# Substitutions in a nanobody modelled against a bacterial glyoxalase

The starting design is a 117-residue nanobody modelled with all three CDR loops against a bacterial glyoxalase, possibly one domain of it.

Target: MTEKKRPSKSHVAFEAKNKKQVDAWYKAALKAGAKDNGGPGYRTEYWPGYYAAFVYDPDGHNIEVVWWDYSKVAKKRK

Starting design: QVQLAESGGGLVQPGGSLRLSCSASGGGSIIYYNGWYRQAPGKQRELVASILAFGIDITNYADSVKGRFTISRDNVEKRVYLEMNNLKPEDTAVYYCNADTADGEYWGQGTQVTVSS

The predicted pose of the binder on its target:
């Protein structure tokens, strides 16, 4: 019986510098054998400009790359 | 633009070892994935080993090479290696280095590995 490894308590996130880096990382991770856990896209329920992708590594840990798109956030007025 | 250059190929006896190296040069692009592929005469190119090159390392191997081949990378020198042990005649092929970046996929020119007594 396969033990339920997912969701794991372990969650590691890395910051990307732009949207293209998130997309490229996700494609590369799947190509390298990671399991899909959520393709690139905005997760506005977390934060308006939260753009991220998620995979499981071979040990079942949730690995994420995120870009904070500050252009989606209204600037404060004085 | 990334340029890839393989080295370390050659003629070796069955049971022998070789270490392939792939160097990456060129401006600006982050490499997210490295792969070693091989193509024998009359066969399709096949994946030998791959490594996710950003964040946490994830490696993958063809079943035919598991336990004999090891992929690794050196982030400082911008190199990826394939250590090949216990080589067999069926490992004879041209070996190609592959890299994926945000800007595209890149290939080296290939290095010949010949395993023959």
């Amino acid at each position: 019986m396969t033990e339920k490894k997912r969701p794991s308590k372990s969650h590691v996130a890395f910051e990307a510098k732009n949207k293209k880096q998130v997309d490229a990382w996700y494609k590369a991770a799947l190509k390298a054998g990671a399991k899909d856990n959520g393709g690139p896209g905005y997760r506005t329920e977390y934060w308006p400009g939260y753009y991220a992708a998620f995979v499981y590594d071979p040990d079942g840990h949730n690995i994420e790359v995120v870009w904070w798109d500050y252009s989606k956030v209204a600037k404060k007025r004085k | 633009q990334v340029q890839l250059a393989e080295s370390g190929g050659g003629l070796v006896q069955p049971g022998g070892s070789l270490r392939l190296s792939c160097s990456a040069s060129g401006g600006g692009s982050i490499i997210y994935y490295n792969g070693w592929y091989r193509q024998a005469p009359g066969k399709q190119r096949e994946l030998v080993a791959s490594i996710l090159a950003f964040g946490i390392d994830i490696t993958n191997y063809a079943d035919s090479v598991k336990g004999r081949f090891t992929i690794s990378r050196d982030n400082v020198e911008k190199r990826v290696y394939l250590e090949m042990n216990n080589l067999k005649p069926e490992d004879t092929a041209v070996y190609y280095c592959n890299a994926d970046t945000a800007d595209g996929e890149y290939w080296g020119q290939g290095t010949q590995v010949t395993v023959s007594s």

Numbering is sequential along each chain, not an antibody scheme. Binder Tyr32 and Tyr33 (CDR1) and Leu52 (CDR2) lie against a target helix spanning Lys20 to Ala32. Further along CDR2, Phe54 meets target Trp25 and Val65, Ile56 meets Ile63, and Ile58 meets Asp57 and Pro58. In CDR3, Asp100 and Glu105 form salt bridges with target Lys31, and Asp103 with Lys20.

The effect of each change is inferred from predicted structures, so poses and outcomes alike are computed rather than measured. Each mutant is compared with the parent sequence, the best design so far.

## 1. Y33F and S50R

With Y33F and S50R, the binder is predicted to bind far worse, and no reliable pose emerges. Tyr33, which covers target Ala28, Lys31 and Ala32, loses its hydroxyl. Arginine at CDR2 position 50 may be crowded and repelled beside target Lys31.

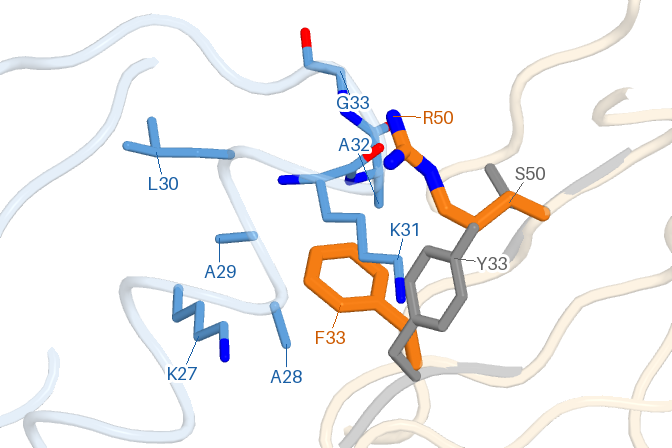
Y33F and S50R overlaid on the parent pose near target Ala28, Lys31 and Ala32, with old side chains gray, new ones orange and target residues blue. Here and below, any dashes link polar atoms that lie close in one sampled model; the text counts only contacts that most of the models share.

## 2. I30T and E105W

The expectation is that I30T with E105W weakens binding. The pose becomes uncertain. Ile30 only grazes target Gln21, so losing the Glu105 salt bridge to target Lys31 is the likelier cause.

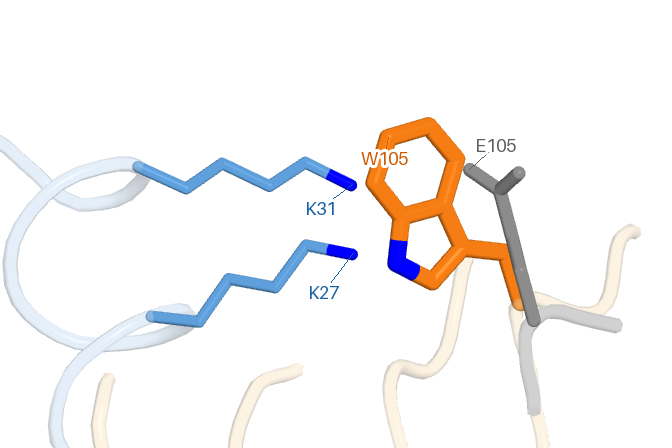
E105W near target Lys27 and Lys31.

## 3. Y32A, I51V and D100N

Applied together, Y32A, I51V and D100N are predicted to be highly detrimental, leaving no dependable pose. They remove a ring lying on target Gln21, Ala24 and Trp25, trim a marginal CDR2 contact and neutralize a partner of target Lys31. Their shares cannot be separated.

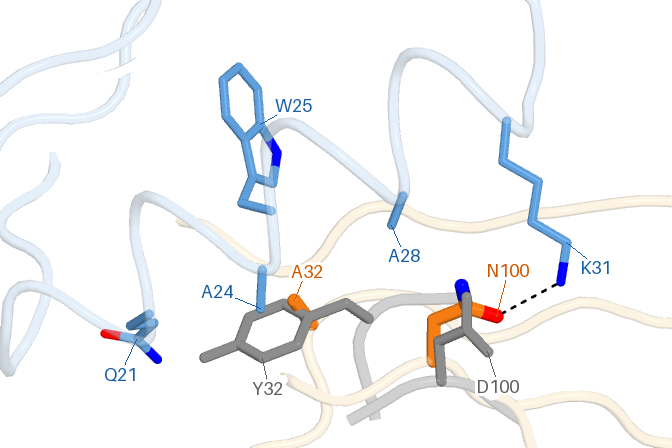
Y32A and D100N with target Ala24, Trp25 and Lys31.

## 4. G55Y and D103N

Benchmarked against the parent sequence, the G55Y/D103N mutant ranks higher for predicted binding. Where glycine only skims target Phe14, Tyr55 packs against Phe14, Trp25 and Val65 and hydrogen-bonds to the Glu15 backbone. Asn103 trades the salt bridge to target Lys20 for a hydrogen bond, and binder Phe54 stops packing on Trp25. Filling the hydrophobic patch probably drives the gain. Both substitutions carry forward.

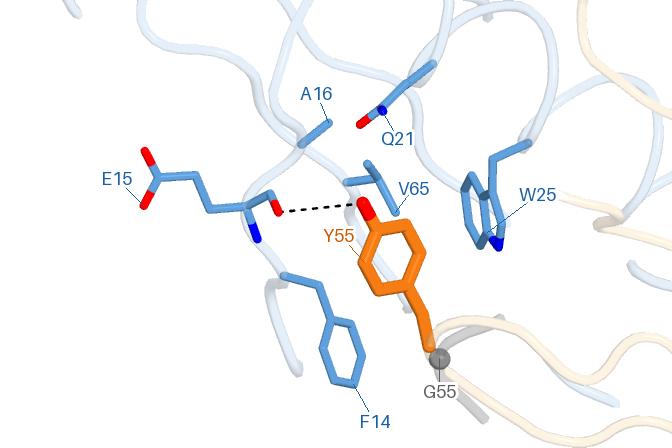
G55Y with target Phe14, Glu15, Trp25 and Val65.

## 5. I30Q and Y33V

As for I30Q with Y33V, modelled binding ends up worse. Gln30 makes no stable contact, and Val33 reaches target Ala28 but not Lys31 or Ala32, probably because it is too short. Binder Phe54 and Tyr55 gain contacts, but Tyr32 leaves target Trp25 and Asn98 loses a hydrogen bond to Lys31.

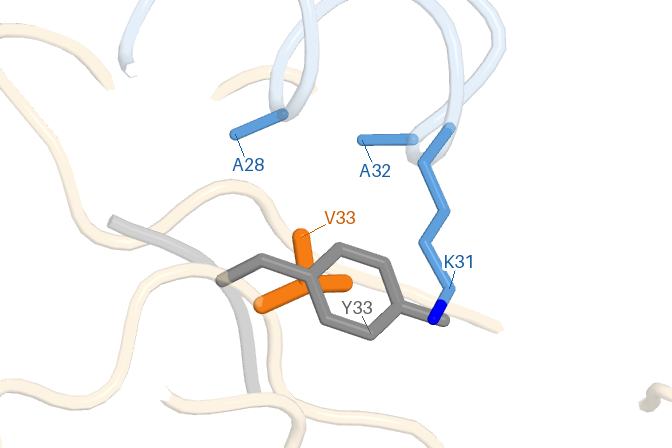
Y33V with target Ala28, Lys31 and Ala32.

## 6. I30L, S50L and Y55F

Combining I30L, S50L and Y55F is expected to weaken binding sharply. No credible pose remains. Phe55 lacks the hydroxyl that presumably bonds to the target Glu15 backbone, and Leu50 adds bulk near target Ala32. Position 30 is peripheral.

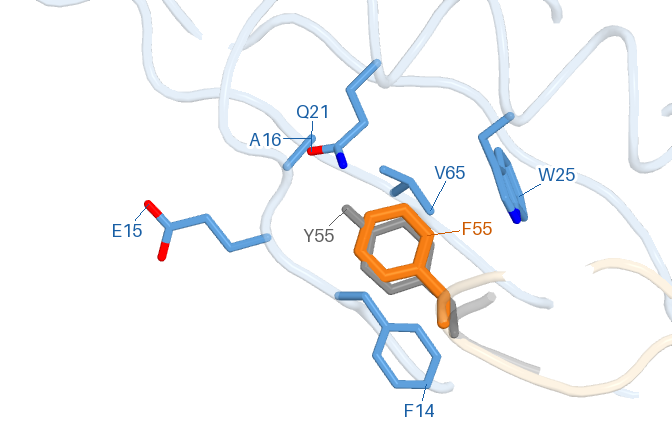
Y55F with target Phe14, Glu15 and Trp25.

## 7. S29D and F54R

In this binder, S29D and F54R are predicted to be beneficial. CDR1 position 29 has no stable contact before or after, and position 54 keeps its backbone hydrogen bond to target Trp25. Binder Asn98 loses its bond to target Lys31, so the contacts do not explain the gain. This mutant becomes the parent sequence.

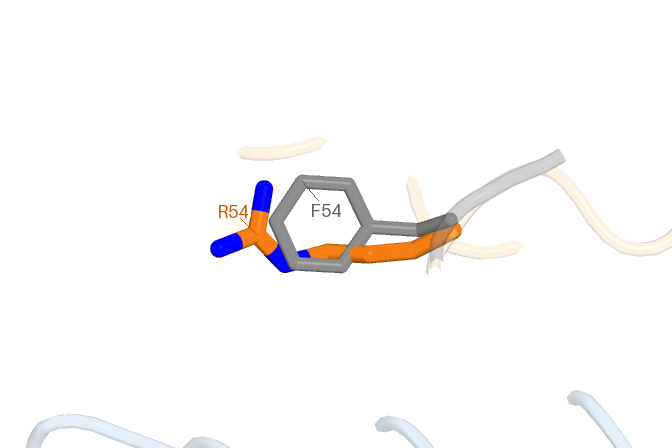
F54R, with no target residue close enough to draw.

## 8. Y33A and A102W

The Y33A/A102W mutant ranks far below the parent sequence for predicted binding and has no reliable pose. Ala33 probably leaves the end of the target helix uncovered, while tryptophan may not fit where Ala102 rests on target Lys20.

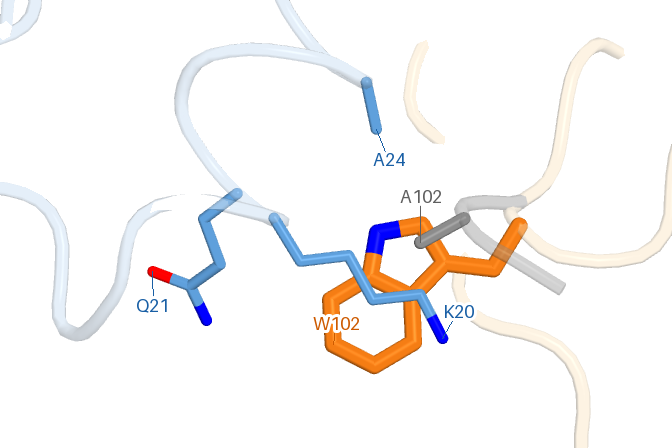
A102W with target Lys20, Gln21 and Ala24.

## 9. Y32L and T101D

With Y32L and T101D, predicted binding stays about the same. Leu32 keeps target Ala24 but loses Trp25, and CDR3 position 101 stays off the interface. New contacts may compensate: binder Leu52 reaches Trp25, while Asn98 and Asp100 add contacts with target Lys31. Neither substitution is kept.

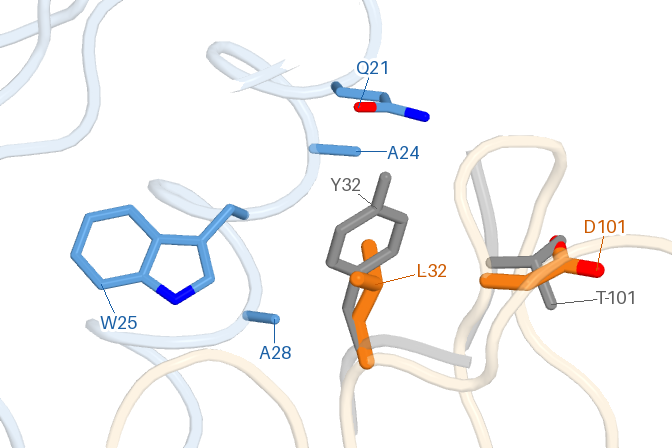
Y32L and T101D with target Ala24 and Trp25.

## 10. N34M, A53T and I56V

The expectation is that N34M, A53T and I56V together strengthen binding. Positions 34 and 53 make no lasting target contact, and the smaller Val56 still packs against target Phe14 and Ile63. Binder Leu52 gains Trp25, Asn98 and Asp100 add contacts with Lys31, and Ile58 loses target Ala32 and Ala34. The same gains bring no improvement in mutant 9, so the cause is unclear. All three carry forward.

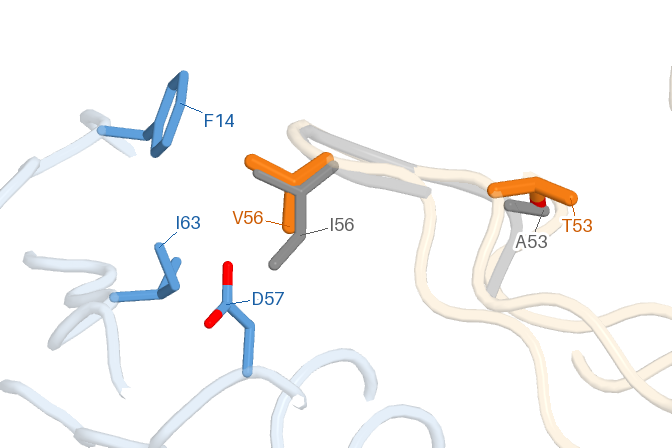
I56V and A53T with target Phe14, Asp57 and Ile63.

## 11. Y33L and A102S

Applied together, Y33L and A102S are predicted to be roughly neutral. Leu33 holds target Lys31 and Ala32 while binder Tyr32 picks up Ala28, which may explain the tolerance. Ser102 only brushes target Lys20, and the hydrogen bonds from binder Asn98 and Asn103 disappear. The parent sequence stands.

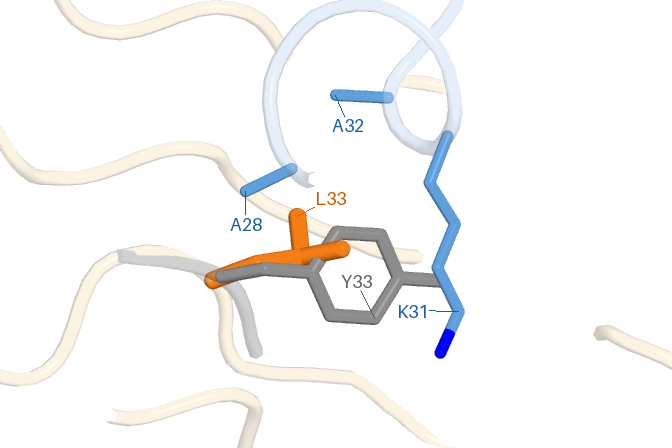
Y33L with target Ala28, Lys31 and Ala32.

## 12. Y55P, V56P and N103D

Against the parent sequence, the Y55P/V56P/N103D mutant ranks far lower for predicted binding. Pro55 retains target Phe14 but loses Trp25, Val65 and the Glu15 hydrogen bond. Pro56 keeps its contacts, though consecutive prolines may distort CDR2. Asp103 restores the salt bridge to target Lys20, evidently too little to compensate.

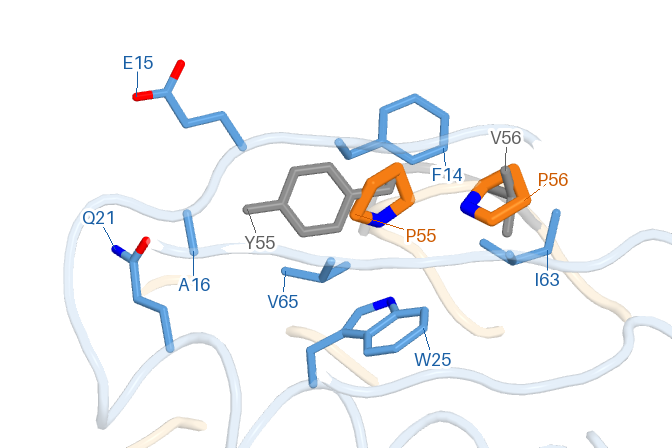
Y55P and V56P with target Phe14, Trp25, Ile63 and Val65.

## 13. Y33E and I58D

As for Y33E with I58D, modelled binding is far worse, with no dependable pose. Both put charge at packing sites. Glu33 would face two target alanines as well as Lys31, and Asp58 may be repelled by target Asp57.

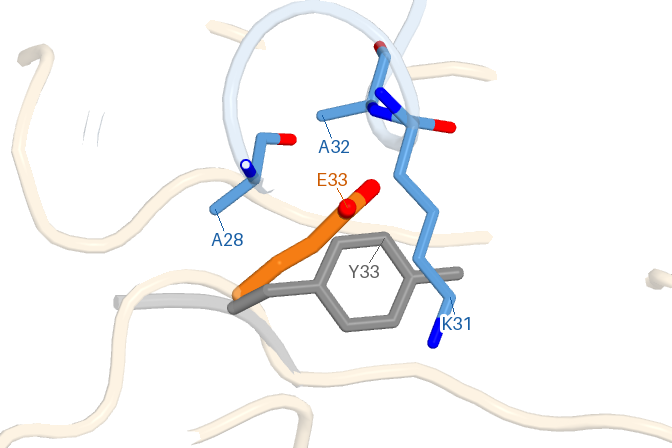
Y33E overlaid on the parent pose with target Ala28, Lys31 and Ala32.

## 14. Y33M, S50N and Y55L

Combining Y33M, S50N and Y55L is expected to weaken binding greatly. The pose is unresolved. Two interface rings go at once, Leu55 has no hydroxyl to offer the target Glu15 backbone, and position 50 grows beside target Ala32.

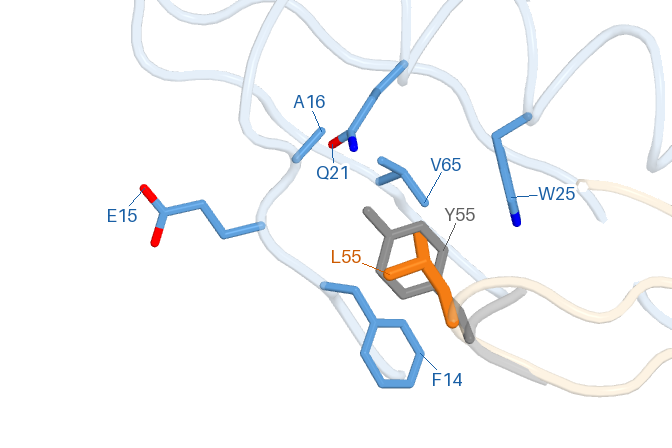
Y55L with target Phe14, Glu15 and Trp25.

## 15. Y33N and N98Q

In this binder, Y33N and N98Q are predicted to be detrimental. The small, polar Asn33 only grazes target Ala28, Lys31 and Ala32. Gln98 loses the hydrogen bond to Lys31, and binder Glu105 loses its salt bridge, suggesting that this lysine needs closely placed partners.

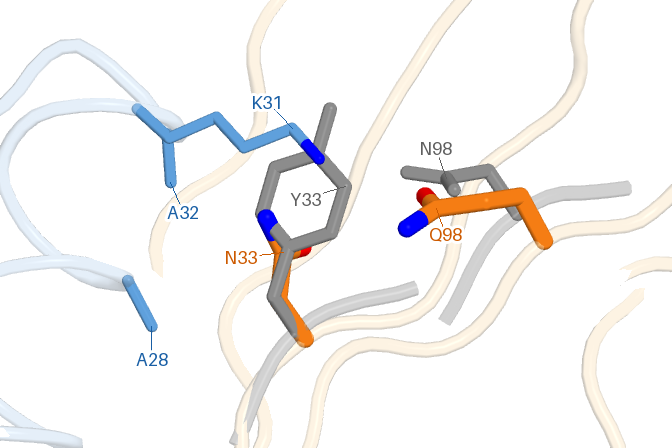
Y33N and N98Q with target Ala28, Lys31 and Ala32.

## 16. S50N and Y55R

The S50N/Y55R mutant ranks far below the parent sequence for predicted binding and lacks a reliable pose. Arg55 brings charge to the hydrophobic patch of target Phe14, Trp25 and Val65, a likely mismatch. Asn50 may also crowd target Lys31 and Ala32.

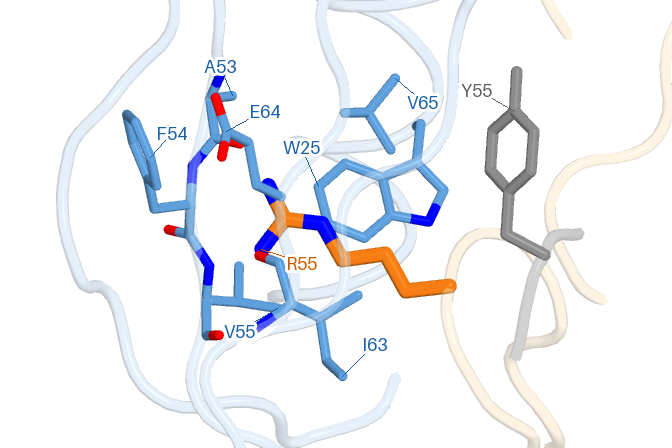
Y55R overlaid on the parent pose with target Trp25, Ile63 and Val65.

## 17. S50Y and Y55R

With S50Y and Y55R, predicted binding is far worse, again without a credible pose. Arg55 could explain this result and the previous one. However, every replacement for binder Ser50 is larger and accompanies a steep decline, so limited room there is also plausible.

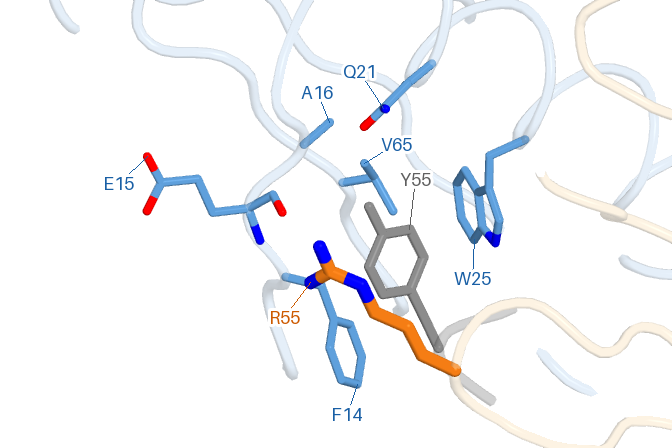
Y55R overlaid on the parent pose with target Phe14, Glu15 and Trp25.

## 18. Y32F, L52F and Y55G

The expectation is that Y32F, L52F and Y55G weaken binding severely. No dependable pose results. Gly55 vacates the hydrophobic patch, but the starting design also has glycine there, so other changes may contribute. Phe52 may be too bulky against target Trp25, Ala28 and Ala29, and Phe32 lacks a hydroxyl.

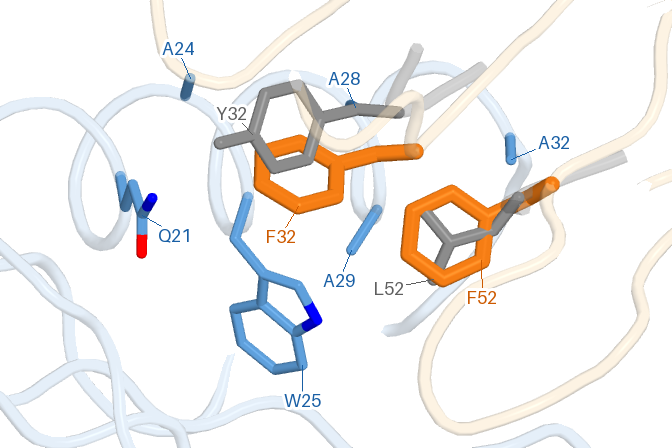
L52F and Y32F with target Ala24, Trp25, Ala28 and Ala29.

## Final design and target preferences

Mutant 10 is the best overall, carrying S29D, N34M, A53T, F54R, G55Y, I56V and D103N. Its interface is confidently modelled, and it is predicted to bind far better than the starting design.

Final design: QVQLAESGGGLVQPGGSLRLSCSASGGGDIIYYMGWYRQAPGKQRELVASILTRYVDITNYADSVKGRFTISRDNVEKRVYLEMNNLKPEDTAVYYCNADTANGEYWGQGTQVTVSS

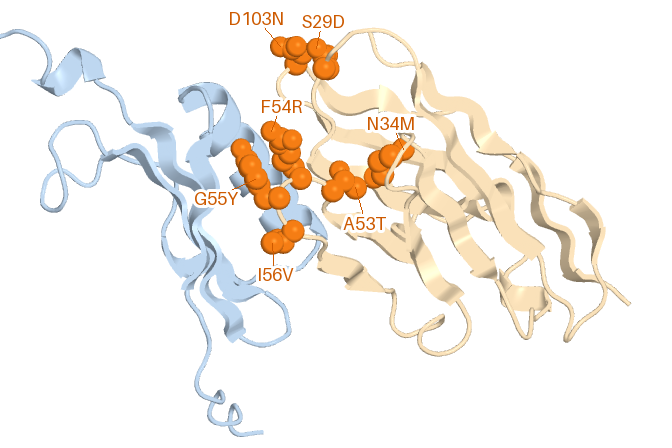
The final complex, with the target pale blue, the binder pale orange and side chains that differ from the start as orange spheres.

No substitution is tested alone, so individual preferences are inferences. The predictions favor tyrosine at binder position 55, filling the patch of target Phe14, Trp25 and Val65 and bonding to the Glu15 backbone. Beside it, compact hydrophobic residues suit positions 56 and 58, against target Ile63 and Pro58.

Along the target helix, the predictions favor sizeable hydrophobic side chains: binder Leu52, Tyr32 and Tyr33, with leucine tolerated in place of either tyrosine. Target Lys31 is best served by binder Asn98, Asp100 and Glu105 together, while a small residue at 102 and a neutral hydrogen bond from 103 suffice for target Lys20.

The changes to avoid, on these predictions, are replacing Tyr55, enlarging Ser50, placing short or charged residues at 33, putting an acid at 58, and removing the partners of target Lys31.